Researcher: The target is a DUF2935 domain-containing protein from Paenibacillus, possibly just one domain of it: MEQTLFEHRFWLQILGDHARFIYNALAPVELKDIAIAHSYINQYDQLLGQARMNEVNNLAQINKQAYDLTANLREYKLNLLDRLLFGQIKIGLTPTFINHMLNELEEYFKILIVLLDGKPVHLNWKNKTLLCVWIPCYIITPAARQAGESN

The starting design is a 93-residue minibinder: MSELAKELIEIIRDINDDAVEKAEDIVENSDDDEAERLFFNLIKDLFELEDDLHEIVLETSGLSDEDIDELFDINNKALRKIRMIQFDYFNNR

In silico complex, binder last:
Amino acid sequence: MEQTLFEHRFWLQILGDHARFIYNALAPVELKDIAIAHSYINQYDQLLGQARMNEVNNLAQINKQAYDLTANLREYKLNLLDRLLFGQIKIGLTPTFINHMLNELEEYFKILIVLLDGKPVHLNWKNKTLLCVWIPCYIITPAARQAGESN
Amino acid sequence: MSELAKELIEIIRDINDDAVEKAEDIVENSDDDEAERLFFNLIKDLFELEDDLHEIVLETSGLSDEDIDELFDINNKALRKIRMIQFDYFNNR
């Protein structure tokens, strides 16, 4: 219980920072993506506020909301990376930078999957984030995107 | 371990240790609004350092897999320390 709330408070702040990186790096012409990034900032800040209220009775709701929000952000980041690789978005982030954000997101997402199954959380802070910048990982295909990072 | 790998690891460790010290300085010397901005920029700097590490690894011959793992491990551990310092600062306000 306390360990689970700690994980939420830790990771929700980090993913909110990811949305801020995207928001601040988007060229002014990218009005749609600016609005999307701003919405993720607000949603992560709101959920972080709920996690900080220290109300154990709402933990299942927080677990599900964090899972749904983070699944959506994951798909958005994968789409953003794809558009950046094909020159379809003006953003001051590199593909490698977006991969670093995806690796941090995946670490939280693994925890969220376990929480939705009702299993205890195991921390594995030795997770490596290196592999997503190799050429197979760097070039995200539609099939790999739909399957996630199961490779 | 080659002499080049040894020197590179020392340089990367020093840079990351300096980043952790910067995080500690933010906690000691900043109000909440300034701290938020400074942590944001510091985290961005560490992501950019990781980008630089990827380029260095691709351009440098003679690094073993263990040397490469050590380089990224140093950077990841520093990021985790800075993330924890940031978390403790704002969670205790």
């Amino acid at each position: 219980m306390e360990q689970t709330l700690f994980e939420h408070r830790f990771w929700l702040q980090i993913l909110g920072d990811h949305a801020r990186f995207i928001y601040n790096a988007l060229a002014p012409v990218e009005l749609k993506d600016i609005a999307i990034a701003h919405s993720y900032i607000n949603q992560y800040d709101q959920l972080l506020g709920q996690a900080r209220m220290n109300e154990v009775n709402n933990l299942a709701q927080i677990n599900k909301q964090a899972y749904d929000l983070t699944a959506n952000l994951r798909e958005y980041k994968l789409n953003l990376l794809d558009r950046l690789l094909f020159g379809q978005i003006k953003i001051g982030l590199t593909p490698t930078f977006i991969n670093h954000m995806l690796n941090e997101l995946e670490e939280y997402f693994k925890i969220l999957i376990v929480l939705l199954d009702g299993k205890p959380v195991h921390l594995n802070w030795k997770n490596k984030t290196l592999l997503c910048v190799w050429i197979p990982c760097y070039i995200i295909t539609p099939a790999a995107r739909q399957a996630g990072e199961s490779n | 371990m080659s002499e080049l790998a040894k020197e590179l690891i020392e340089i990367i460790r020093d840079i990351n240790d300096d980043a952790v010290e910067k995080a500690e300085d933010i906690v000691e010397n900043s109000d909440d609004d300034e701290a938020e901005r400074l942590f944001f920029n510091l985290i961005k700097d560490l992501f950019e350092l990781e980008d630089d590490l990827h380029e260095i690894v691709l351009e440098t011959s003679g690094l073993s897999d263990e040397d490469i793992d050590e380089l990224f491990d140093i950077n990841n551990k520093a990021l985790r320390k800075i993330r924890m310092i940031q978390f403790d600062y704002f969670n205790n306000r």

What does the site look like?

Modeller: It is mostly helical, mixing aromatic target residues such as F6, F10, F21 and F97 with polar ones such as R9, D17, H18 and E104. All structures and binding effects here are model predictions, so experiments might show something different.

Researcher: What binding outcome is expected for F47N/F72I in the binder?

Modeller: These phenylalanines sit in helices 2 and 3, with unknown partners because the starting design has no reliable placement on the target. Binding is likely impaired. The mutant cannot be placed either, and two rings go at once, so neither substitution can be singled out.

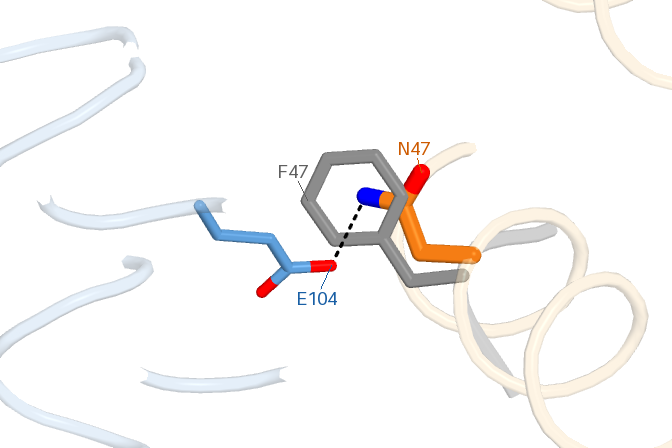
F47N near target E104, with the old binder laid onto the new pose, the old side chain gray, the new one orange and target residues blue. These views use one predicted model apiece and draw its polar contacts as dashes; only those that persist from model to model count as bonds in the text.

Researcher: Is I43F/L79R, replacing aliphatic residues in helices 2 and 3, a favourable change?

Modeller: No, it is predicted to be unfavourable. The pose remains uncertain. A bulkier ring or a new charge might disturb helix packing, but no contacts establish that.

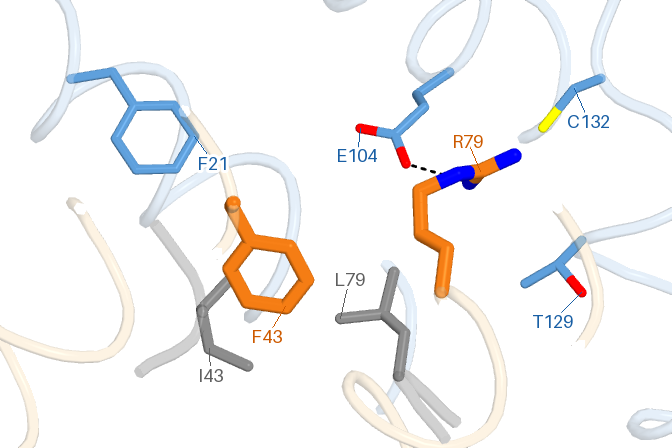
L79R and I43F with target F21, E104, T129 and C132.

Researcher: Does Q86M, swapping an amide in helix 3 for a thioether, improve affinity?

Modeller: No, predicted affinity drops. With no dependable pose before or after, contacts cannot explain why.

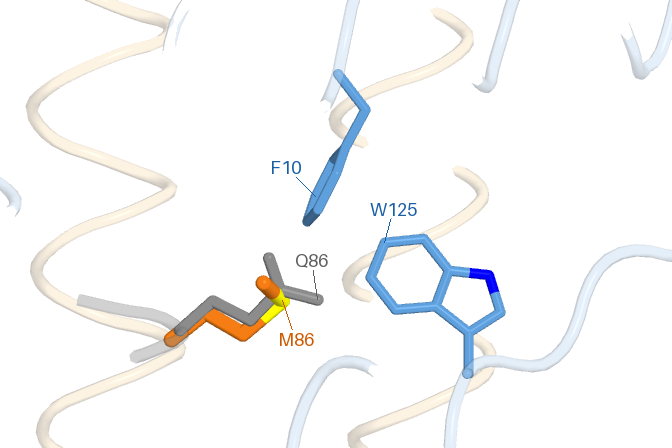
Q86M with target F10 and W125, the old binder laid onto the new pose.

Researcher: Should L49V/R80F enhance or reduce affinity?

Modeller: It shortens a leucine in helix 2 and trades a positive charge in helix 3 for a ring. It is expected to reduce affinity. The binding geometry is still unresolved, and either substitution could be responsible.

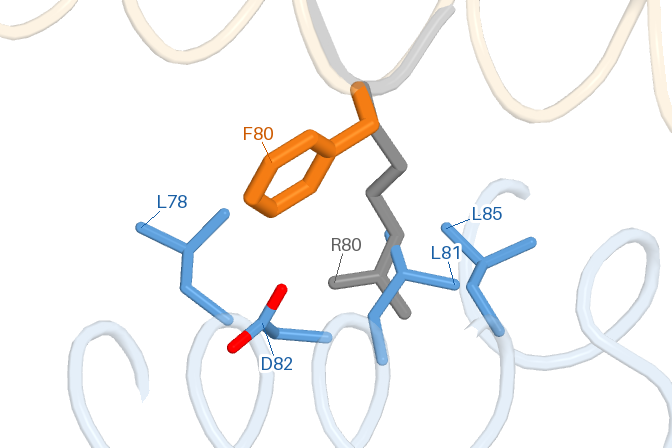
R80F with target L78, L81, D82 and L85, the old binder laid onto the new pose.

Researcher: Is it true that N91Y, at the end of helix 3, would impair recognition?

Modeller: No, modelled recognition stays about steady. The ring seems tolerated but does not settle the pose, so the starting design remains the current lead.

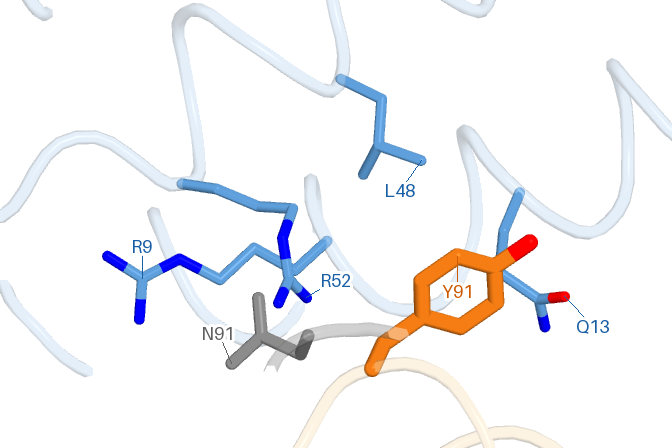
N91Y with target R9, Q13, L48 and R52.

Researcher: How is F87L, in helix 3, expected to compare with the current lead?

Modeller: Binding is likely impaired. Leucine is still hydrophobic, so the ring's size or flatness may matter, though there is no trustworthy pose to check this against.

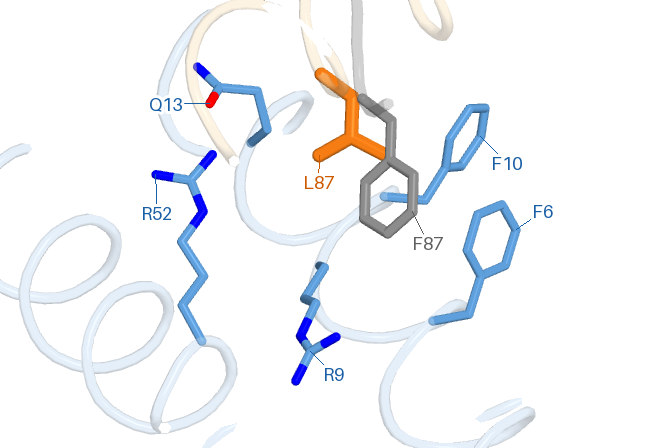
F87L with target F6, R9, F10, Q13 and R52.

Researcher: Is F47Y/D73S favourable? It adds a hydroxyl to the helix 2 ring and removes a charge from helix 3.

Modeller: Yes, it is predicted to be favourable, and it becomes the current lead. A well-defined pose emerges. Binder Y47 hydrogen-bonds to target H18 and E104 and rests against F21, F97 and H100, while binder S73 makes no lasting contact. Tyrosine plausibly suits this mix of aromatic and polar partners, although the pair does not isolate its effect.

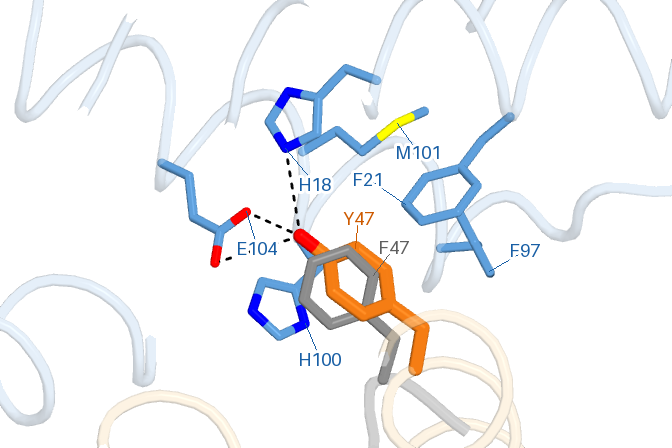
F47Y with target H18, F21, F97, H100, M101 and E104.

Researcher: Does R83E improve affinity?

Modeller: Binder R83, in helix 3, lies against target I14 and forms a salt bridge with E104. Predicted affinity drops sharply with glutamate, and the pose becomes uncertain. Reversing the charge probably turns attraction to target E104 into repulsion.

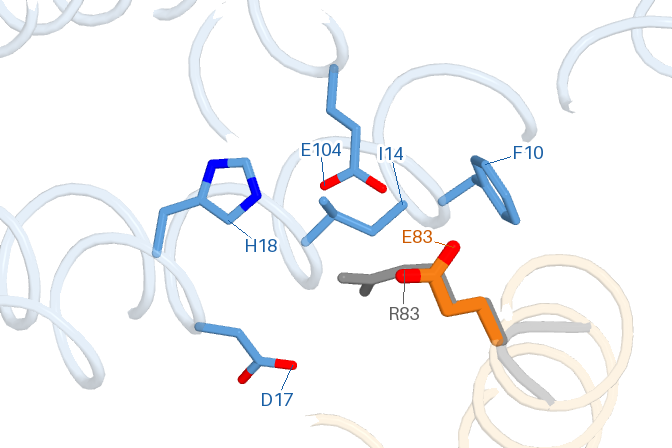
R83E with target F10, I14, D17, H18 and E104, the mutant laid onto the earlier design's pose.

Researcher: Is Y47F/E50D expected to enhance or reduce affinity?

Modeller: In helix 2, Y47 hydrogen-bonds to target H18 and E104, while binder E50 touches and hydrogen-bonds to target H100. The pair is expected to reduce affinity, and no reliable pose survives. Phenylalanine lacks the hydroxyl, and the shorter aspartate may not reach its partner; either could contribute.

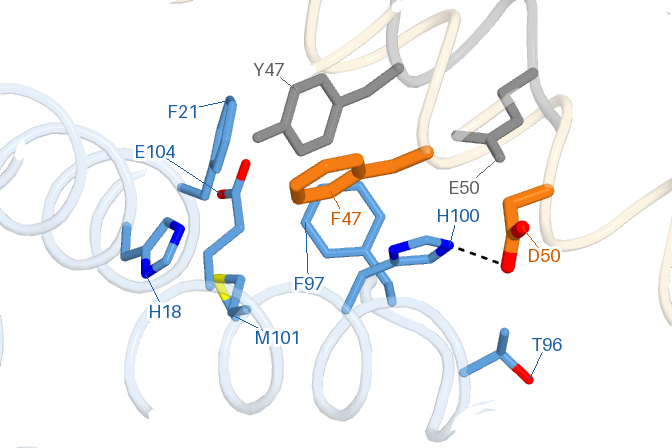
Y47F and E50D with target H18, F21, T96, F97, H100, M101 and E104.

Researcher: Would N91D impair recognition?

Modeller: Binder N91 hydrogen-bonds to target R52 in the current lead. Recognition is predicted to hold about steady, so the substitution is not kept. D91 forms salt bridges with target R9 and R52, and binder Q86 gains a hydrogen bond to target D17. The cost of stripping water from the charges may offset these pairings.

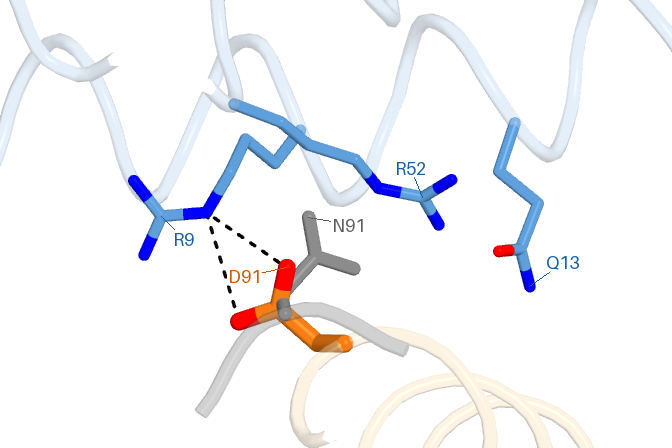
N91D with target R9, Q13 and R52.

Researcher: What is the expected outcome of K44F?

Modeller: Binder K44, in helix 2, leans on target F21. Binding is likely much improved, and this mutant becomes the current lead. F44 meets both target F21 and F97. Binder F40 adds contact with target D17, and binder Y47 now nestles against target H18 and E104, though binder R80 loses its salt bridge to target E107. A ring probably covers this aromatic patch better than a flexible, charged lysine.

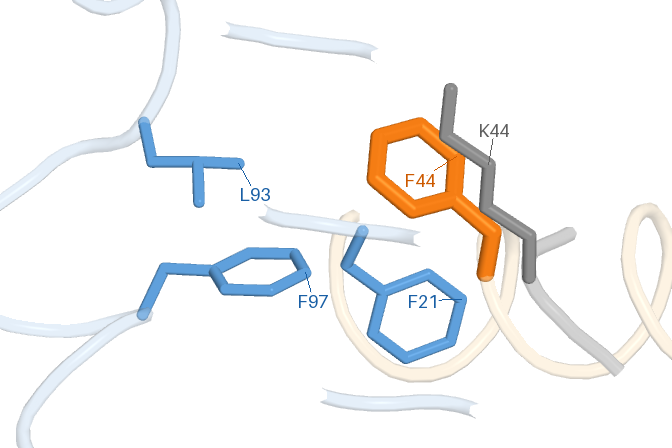
K44F with target F21, L93 and F97.

Researcher: Is E36I/F44K a favourable change?

Modeller: In helix 2, E36 only grazes target Q13, while F44 spans target F21 and F97. The prediction is strongly unfavourable. I36 finds no consistent partner. K44 still reaches both rings, but the binder shifts, and despite some new packing, its F40, H54 and N91 lose contacts with target D17, Y138 and R52, respectively. This fits a preference for phenylalanine at 44, though E36I may add to the loss.

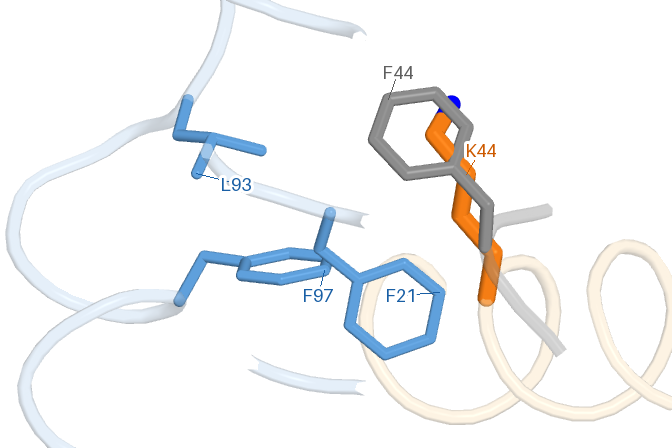
F44K with target F21, L93 and F97.

Researcher: Does D69E/N75A improve affinity?

Modeller: Both are in helix 3, where D69 hydrogen-bonds to target Y138 and N75 has no persistent target contact. Predicted affinity improves, making this the current lead. E69 lies against target I135, and A75 stays out of the interface. Binder R80 regains its bridge to target E107, while binder D51 loses contact with target T96. Glutamate's reach may help, and both new residues favour helices more than the old ones, but the credit cannot be divided.

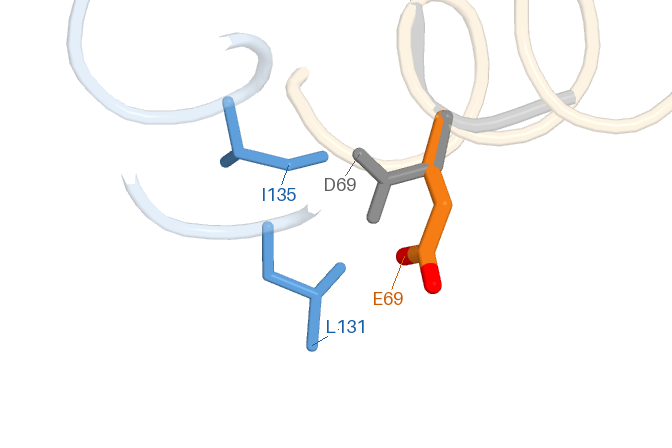
D69E with target L131 and I135, the old binder laid onto the new pose.

Researcher: Should D51E/F72Y enhance or reduce affinity?

Modeller: Binder D51, in helix 2, hydrogen-bonds to target T94, and binder F72 sits against target W134 and Y138. A large reduction is expected. E51 keeps that bond and adds one to the backbone of target F97, but Y72 has no stable contact. The pose moves, and binder Y47 loses packing with target H18 and E104. Either the longer acid or the added hydroxyl might push the binder out of register.

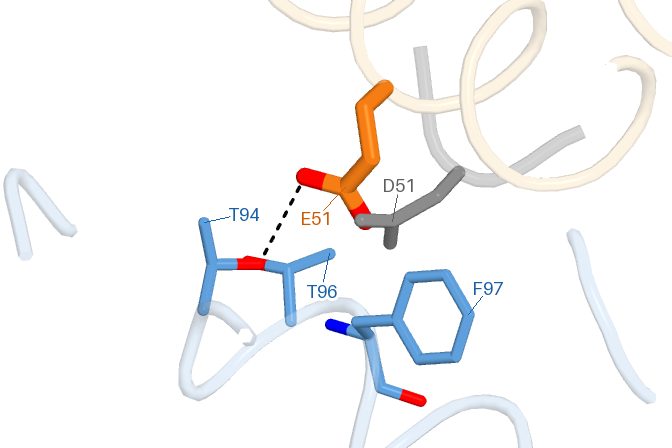
D51E with target T94, T96 and F97.

Researcher: Is it true that F87Y would impair recognition?

Modeller: Binder F87 rests on target F6, R9 and F10. Recognition is predicted to improve with tyrosine, so the substitution is kept. Y87 retains the same partners, and binder D51 gains a hydrogen bond to the backbone of target F97. The hydroxyl has no evident bonding partner, so local contacts do not explain the gain.

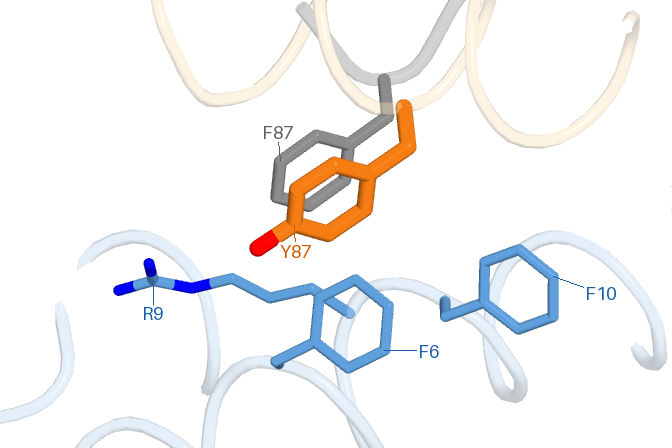
F87Y with target F6, R9 and F10.

Researcher: Which design is best overall?

Modeller: The one carrying K44F/F47Y/D69E/D73S/N75A/F87Y, which has a confidently modelled interface and is predicted to bind far better than the start: MSELAKELIEIIRDINDDAVEKAEDIVENSDDDEAERLFFNLIFDLYELEDDLHEIVLETSGLSDEDIEELFSIANKALRKIRMIQYDYFNNR

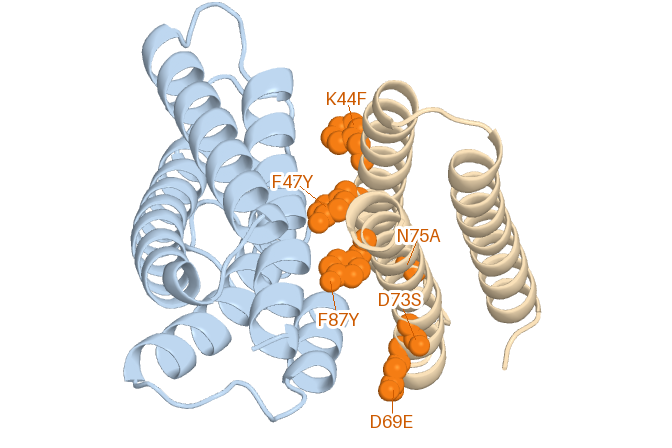
The whole final complex, with the target pale blue, the binder pale orange and side chains that differ from the start as orange spheres.

Researcher: What does this target want from a binder?

Modeller: The predictions favour aromatic side chains on two helices. On binder helix 2, F40, F44 and Y47 cover the patch around target F21 and F97, with the tyrosine also bonding to target H18 and E104. Binder D51 adds hydrogen bonds to target T94, T96 and the F97 backbone.

On helix 3, they favour M84 and a ring at 87, preferably tyrosine, against target F6 and F10. They also favour positive charges facing the target's acids: binder R80 pairs with target E107, and binder R83 with target D17 in the final pose. Position 91 tolerates tyrosine or aspartate without clear benefit.

They argue against an acid at binder position 83, lysine at 44 and leucine at 87, and against the pairs Y47F/E50D and D51E/F72Y. Extra polar contacts do not by themselves ensure better predicted binding.